# Mutational analysis of a minibinder against a YbhB/YbcL family protein

A site built largely from nonpolar side chains and loops poses a double problem: a binder must cover an irregular, greasy surface while accommodating the backbone polar groups and charged residues around it. The site examined here belonged to a YbhB/YbcL family Raf kinase inhibitor-like protein from a Vulcanimicrobiota bacterium.

Target sequence: MIRALGRRLRGWRAGEQYRVAEDIRFARAPRALTLQSDAFADGAAIPQSKASPPLAWSGTPPQTQCLVLVVEDVDAPMLRPFVHALVYALDPATTALAAGALGRDADVAMGLNGFGKRAYAPPTPLPGHGPHRYVFTLLAVDYTPHFDQTPNRGRLLDAIAGHVLALGELTGVVER

Starting binder, a helical chain of 67 residues: QREKRLKRIFRTVQKILKKFGIHIDEKTLKKLFDVALANYDGDDADSLIVGVVFAVVAFKLDNDDDD

Predicted complex (target, then binder):
Amino acid sequence: MIRALGRRLRGWRAGEQYRVAEDIRFARAPRALTLQSDAFADGAAIPQSKASPPLAWSGTPPQTQCLVLVVEDVDAPMLRPFVHALVYALDPATTALAAGALGRDADVAMGLNGFGKRAYAPPTPLPGHGPHRYVFTLLAVDYTPHFDQTPNRGRLLDAIAGHVLALGELTGVVER
Amino acid sequence: QREKRLKRIFRTVQKILKKFGIHIDEKTLKKLFDVALANYDGDDADSLIVGVVFAVVAFKLDNDDDD
Repeated sequence: MIRALGRRLRGWRAGEQYRVAEDIRFARAPRALTLQSDAFADGAAIPQSKASPPLAWSGTPPQTQCLVLVVEDVDAPMLRPFVHALVYALDPATTALAAGALGRDADVAMGLNGFGKRAYAPPTPLPGHGPHRYVFTLLAVDYTPHFDQTPNRGRLLDAIAGHVLALGELTGVVER
Repeated sequence: QREKRLKRIFRTVQKILKKFGIHIDEKTLKKLFDVALANYDGDDADSLIVGVVFAVVAFKLDNDDDD
């Protein structure tokens, strides 16, 4: 039943044009951050796991006050990409996140994912829908945003608009 | 009226979930609906309906793997 639903929706995808790096507010930011994972190469399959993948990066500009990470599925059958994780206010000296760092007991400030939870949601692409691209976007920001309530994607991006010094992307793929 | 439209969309989501045998408690469905609606910036009801159905399926797949 679910796979038949996925096949019927194969042409319905949010679209990579709506990812963070293509937002008009961030599209001209220097691509100075190099983001990578020991679990998968850029464009390659993400190993099935409930834990967030390990991430490592370089190129953080000296003026950076915090780092922001957005993880989103650009192929979900939705109007906009489905959020799998939001991390804000990472220490600018940080160069890595260990495997599983983005759980419910994370040491880092997390926003709301597409389920309304402050955690990494593992990839759960609709069966039969074809491959889904999960885009990890790291942004270096020149101030640390503060929120009265846990932010969603829109509030986080609104808060850092005009403050992004650099960004970097890493894409992994999952199909069920 | 916007409230009537959203109630109709919510009922349509329930009908689709029933058609495909996807069971979810109404409190969780309402939470996922409200989260999807908070990120909805269009006026296309079908896009919101499909997005909520996807979120429900993804939610159940994630939780079933926890069991």

All structures and outcomes below were computed, making them plausible predictions that no measurement has verified. Each design was made from the best design so far and compared with it.

## 1. V50W

Binder V50, in helix 3, sat against target L9, W12 and P77. V50W was predicted to weaken binding, and valine was retained. The variant could not be placed reliably on the target, so its contacts were unknown. The indole was probably too large for a space that suited valine.

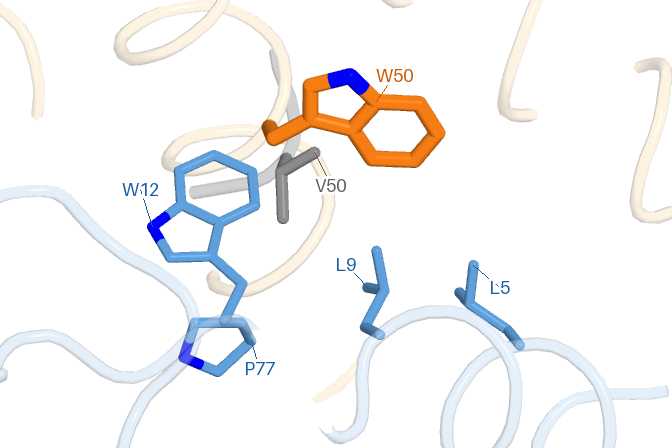
V50W with target L5, L9, W12 and P77, showing the old side chain in gray, the new one in orange and target residues in blue. Here and below, any dashes link polar atoms that lie close in one sampled model; the discussion ignores those that don't recur across predictions.

## 2. D65Y

Near the binder's C-terminus, D65 formed a salt bridge with target R176. D65Y registered no appreciable predicted change from the best design so far and was not kept. The tyrosine found no lasting partner, while binder S47 gained contact with target W12. The salt bridge may have contributed little, as is common for ion pairs exposed to water.

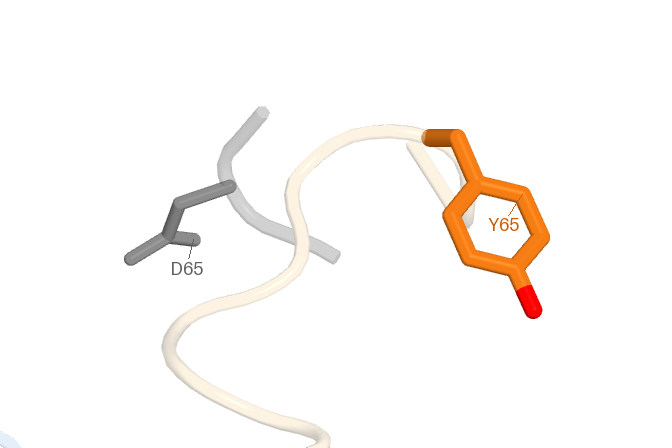
D65Y, with the old binder laid onto the new pose and no target residue near enough to draw.

## 3. D66E

D66E lengthened a binder side chain that formed a salt bridge with target K50. The variant's predicted affinity stayed about level, and aspartate remained. Glutamate only grazed that lysine, and binder S47 again met target W12. This ion pair also appeared dispensable.

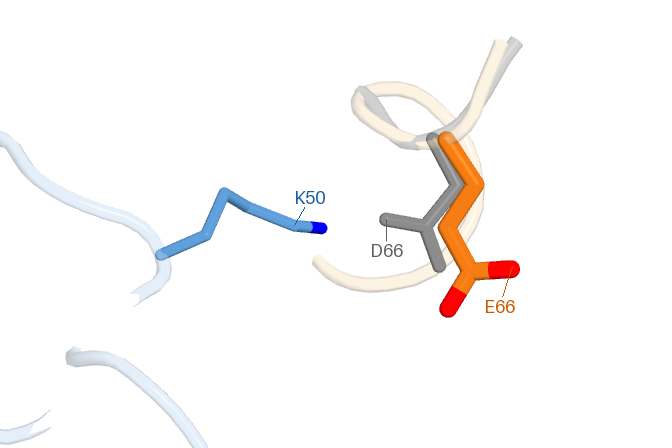
D66E beside target K50.

## 4. Y40W and F59K

Binder Y40, in a loop, touched target L79, and binder F59, in helix 3, rested on target F115. With Y40W and F59K, the binder ended up binding worse in the prediction, and both were discarded. No dependable binding arrangement emerged. Either a charge beside the target's phenyl ring or extra bulk in the loop could have been responsible.

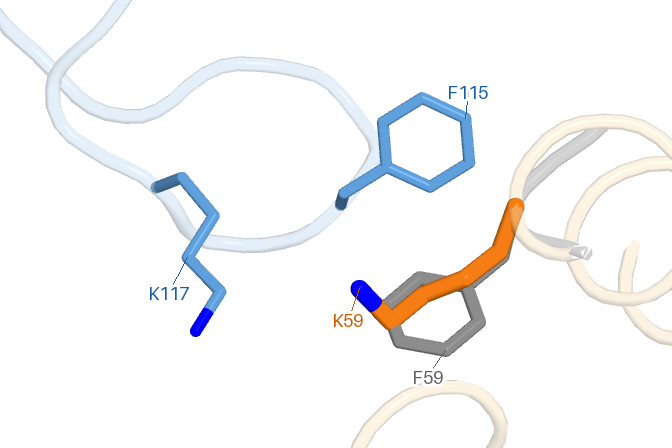
F59K with target F115 and K117.

## 5. V35K, L61F and D62Q

Binder V35, in helix 2, lay across target G114, F115 and G116. In helix 3, L61 touched target T124 and P127, while D62 touched target P122 and made a backbone hydrogen bond to target K50. Together, V35K, L61F and D62Q were predicted to be detrimental and were dropped. The binder's placement became uncertain. Lysine may have fitted poorly against the target loop, but no mutation could be singled out.

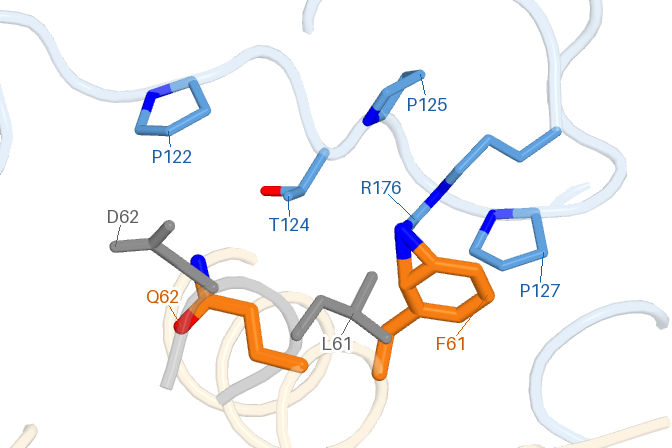
L61F and D62Q with target P122, T124, P125, P127 and R176.

## 6. Y40F

Y40F removed the hydroxyl from the binder ring that leaned on target L79. It left predicted binding essentially as it was and was not adopted. Phenylalanine preserved the contact, suggesting that the hydroxyl added little.

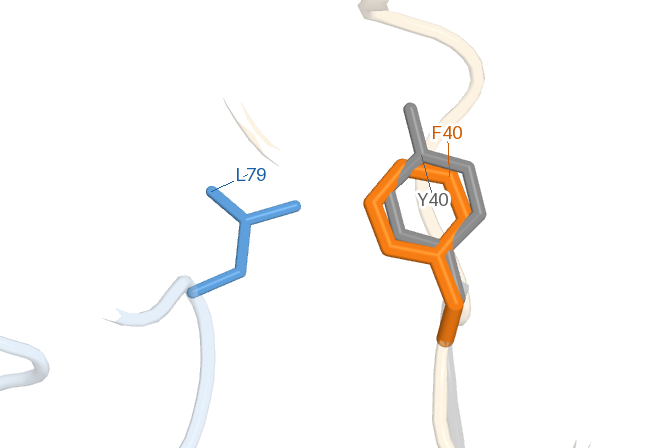
Y40F beside target L79.

## 7. V53S, F54E and F59L

In binder helix 3, V53 grazed target L5, F54 nestled among target A76, P77, M78, F82 and L126, and F59 met target F115. The combination of V53S, F54E and F59L was a predicted regression and was rejected. It yielded no well-defined complex. Placing a carboxylate in the nonpolar pocket around binder position 54 was a plausible cause, although the other mutations could have contributed.

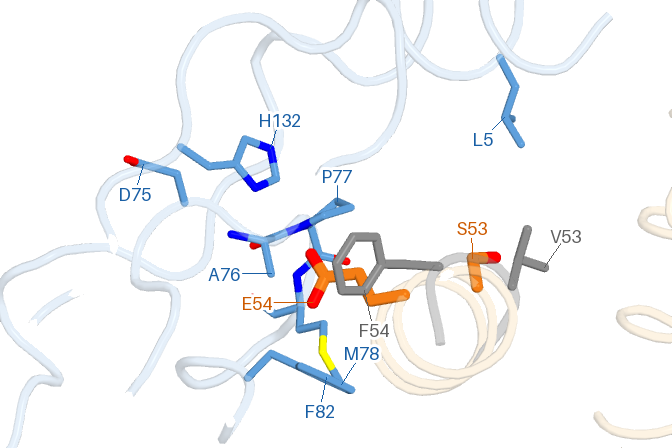
F54E and V53S, laid onto the earlier design's pose, with target L5, A76, P77, M78 and F82 among the residues drawn.

## 8. A55R

Binder A55, in helix 3, scarcely reached target F82 and F115. The A55R variant's predicted affinity rose, making it the best design so far. Arginine lay against both rings and hydrogen-bonded to the backbone of target G114. Its long aliphatic stem and polar tip probably suited a spot where aromatic side chains adjoined an available carbonyl. Elsewhere, binder S47 gained contact with target W12, while binder L32 and F59 lost their hold on target F115 and binder Y40 left target L79.

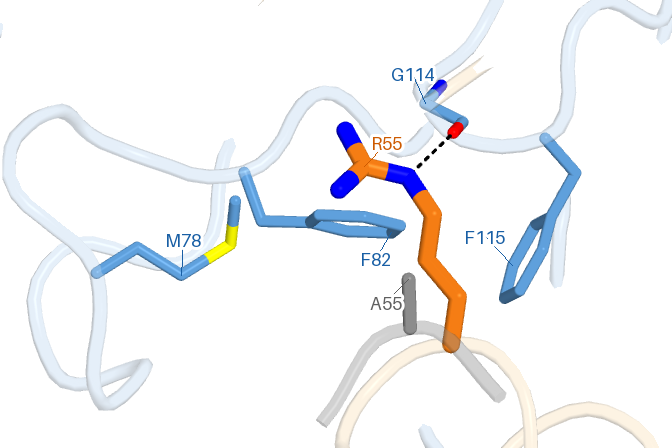
A55R with target M78, F82, G114 and F115.

## 9. F20Y and F54Y

Binder F20, in helix 1, touched target M1 and L5, and binder F54 occupied the pocket lined by target A76, P77, M78, F82 and L126. With F20Y and F54Y, the binder ended up with better predicted binding, and both were carried forward. Y20 contacted target A4 and L5, while Y54 kept the pocket contacts except A76. The hydroxyls may have adjusted how the rings were seated, but these shifts neither explained the gain nor showed which mutation produced it.

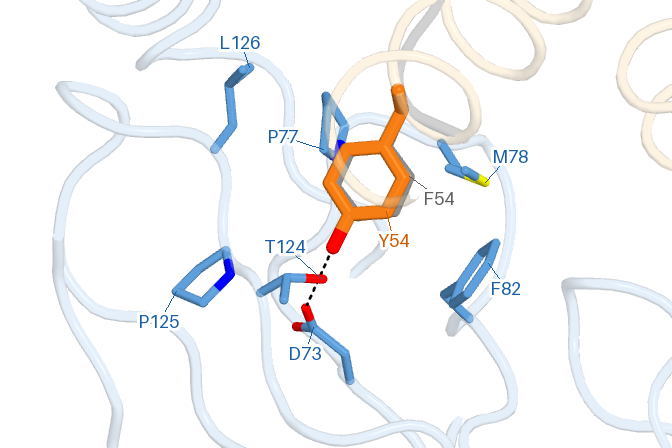
F54Y with target D73, P77, M78, F82, T124, P125 and L126.

## 10. A58S

Binder A58, in helix 3, abutted target F115. A58S was predicted to be neutral for binding, and alanine stayed. Serine maintained the contact and added a hydrogen bond to the backbone of target T124. That bond perhaps only repaid the cost of stripping water from the hydroxyl.

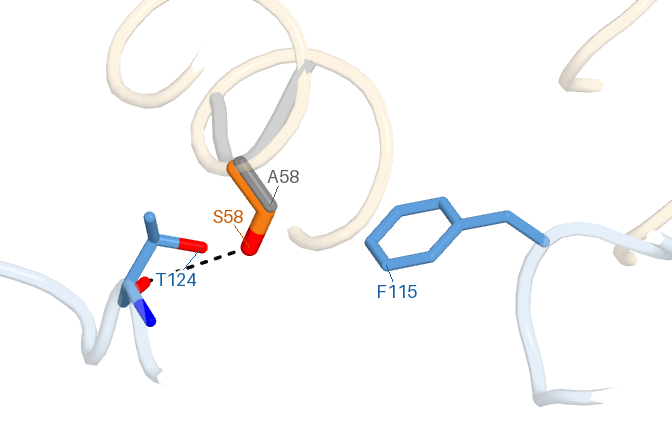
A58S with target F115 and T124.

## 11. D62L

In the best design so far, binder D62 held target K50 through a salt bridge and a backbone hydrogen bond. D62L strengthened predicted binding and was kept. Leucine gave up those interactions and settled against target F115, P122 and T124. Covering this largely nonpolar patch was probably worth more than the ion pair.

Other changes may also have helped: binder Y54 gained hydrogen bonds to the backbone and side chain of target T124, and binder V35 gained contact with target G116. Binder R55, however, lost its contact with target F115.

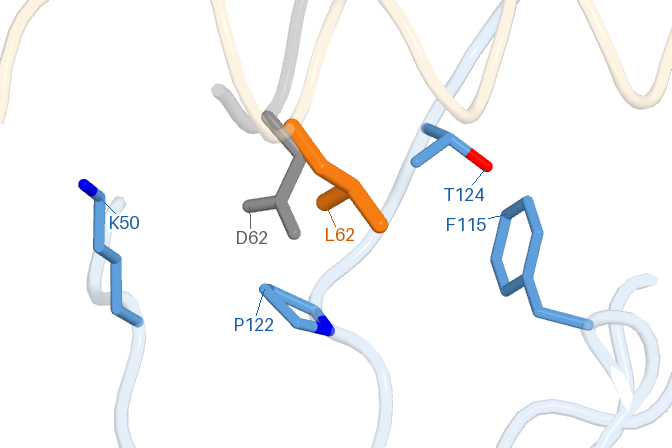
D62L with target K50, F115, P122 and T124.

## 12. L61Q

Binder L61 rested against target P127. L61Q amounted to no clear predicted change from the best design so far and was set aside. Glutamine touched target T124 and hydrogen-bonded to target R176 and the backbone of target P125, while binder V57 lost contact with target I2. The polar gains may have been offset by desolvation and lost nonpolar contact.

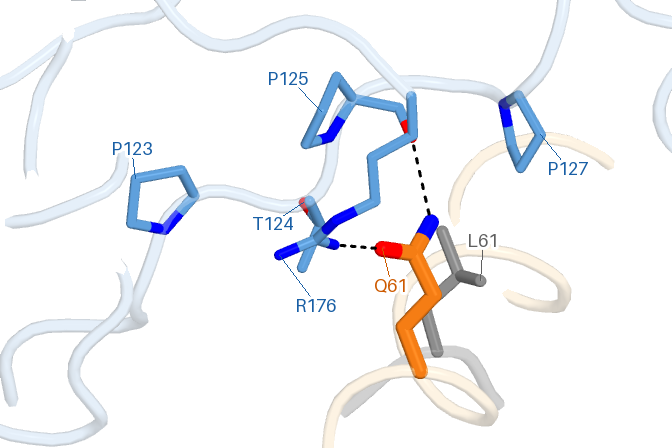
L61Q with target P123, T124, P125, P127 and R176.

## 13. D43E

Binder D43 lay in a loop with no persistent partner on the target. The D43E variant's computed affinity stayed about level, so the best design so far was unchanged. Glutamate did not engage the target either, which probably explained why the extra methylene made little difference.

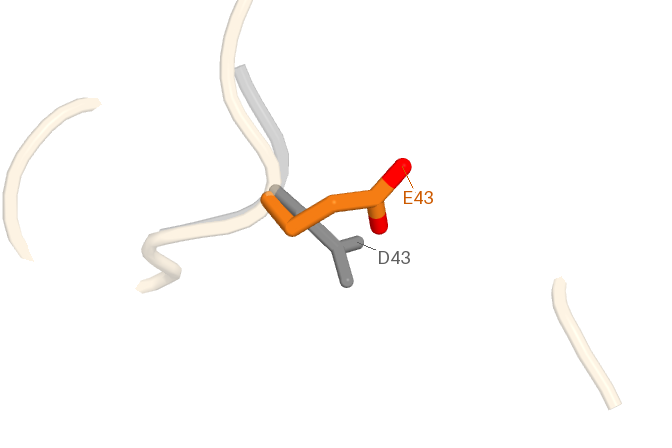
D43E, with no target residue close enough to draw.

## 14. L61I and D65H

Binder L61 touched target P127, and binder D65 paired with target R176. With L61I and D65H, the binder was expected to bind about as well as before, and neither was kept. Isoleucine shifted to target T124, histidine made no consistent contact, and binder D41 gained a salt bridge with target R80. As in designs 2 and 12, these positions appeared tolerant.

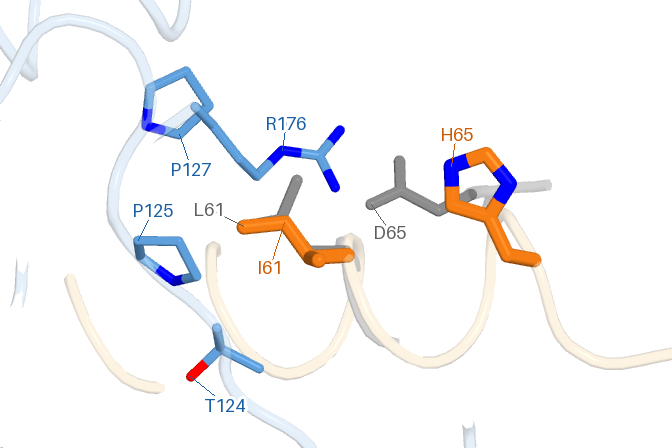
L61I and D65H with target T124, P125, P127 and R176.

## 15. Y54S

Binder Y54 contacted target A76, P77, M78 and F82 and hydrogen-bonded to target T124. Y54S was predicted to be detrimental, and tyrosine was retained. Serine reached only target P77, touching it and hydrogen-bonding to its backbone, and binder A58 lost contact with target T124. Binder L32, Y40 and D41 regained target F115, L79 and R80, respectively, without making up the loss. The small side chain probably left the pocket underfilled.

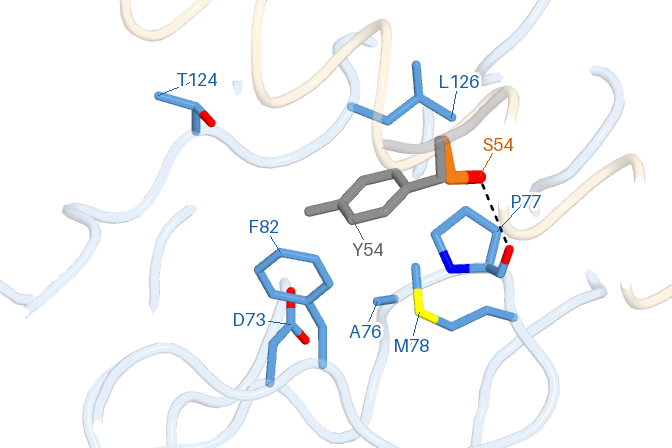
Y54S with target D73, A76, P77, M78, F82, T124 and L126.

## 16. D43E, V57A and F59Y

Binder D43 had no regular target contact, V57 lay against target I2 and L126, and F59 only brushed target F115. Together, D43E, V57A and F59Y strengthened predicted binding and were kept. E43 remained unengaged, A57 lightly touched target I2, L5 and L126, and Y59 made fuller contact with target F115. Binder L32 and V53 also gained contact with target F115 and L5, respectively, and binder D41 formed a salt bridge with target R80.

Because D43E alone had been neutral, the gain probably involved better coverage of target F115, closer seating of the helix with alanine, or both. The effects of V57A and F59Y were not separated.

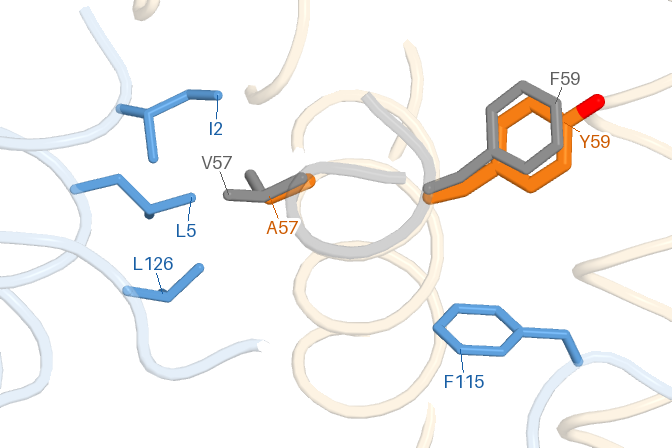
V57A and F59Y with target I2, L5, F115 and L126.

## Final design and target preferences

Design 16 was the best overall, carrying F20Y, D43E, F54Y, A55R, V57A, F59Y and D62L. Its predicted binding was far better than that of the starting binder, and its interface was modelled with confidence.

Final sequence: QREKRLKRIFRTVQKILKKYGIHIDEKTLKKLFDVALANYDGEDADSLIVGVVYRVAAYKLLNDDDD

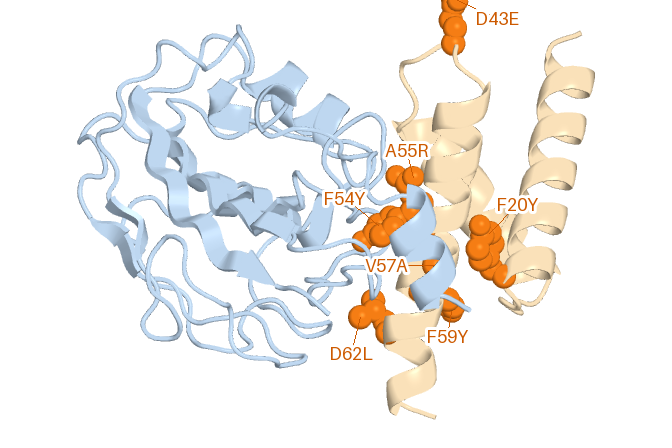
The final complex, with the target in pale blue, the binder in pale orange and side chains that differ from the start as orange spheres.

The predictions favored an interface carried by binder helix 3 and centered on an aromatic residue at position 54. Tyrosine there filled the pocket of target A76, P77, M78, F82 and L126 while hydrogen-bonding to target T124. Around it, they favored a compact valine at 50 against target L9, W12 and P77, arginine at 55 spanning target F82 and the G114 backbone, and leucine at 62 covering target F115, P122 and T124. Binder L32, V35, A58 and Y59 completed the enclosure of target F115, and binder Y20 met the target's N-terminal helix. The tyrosine mutations at 20, 54 and 59 and the alanine at 57 were favored only as parts of combinations.

The predictions argued against great bulk at binder position 50 and a small polar residue at 54. Charges at 35, 54 and 59 were also suspect, although each was tested only alongside other mutations. Extra hydrogen bonds at 58 and 61 brought no clear benefit, and the salt bridges at 65 and 66 seemed expendable. Overall, the predictions favored well-fitted coverage of the nonpolar surface, supplemented by hydrogen bonds from side chains that also filled it.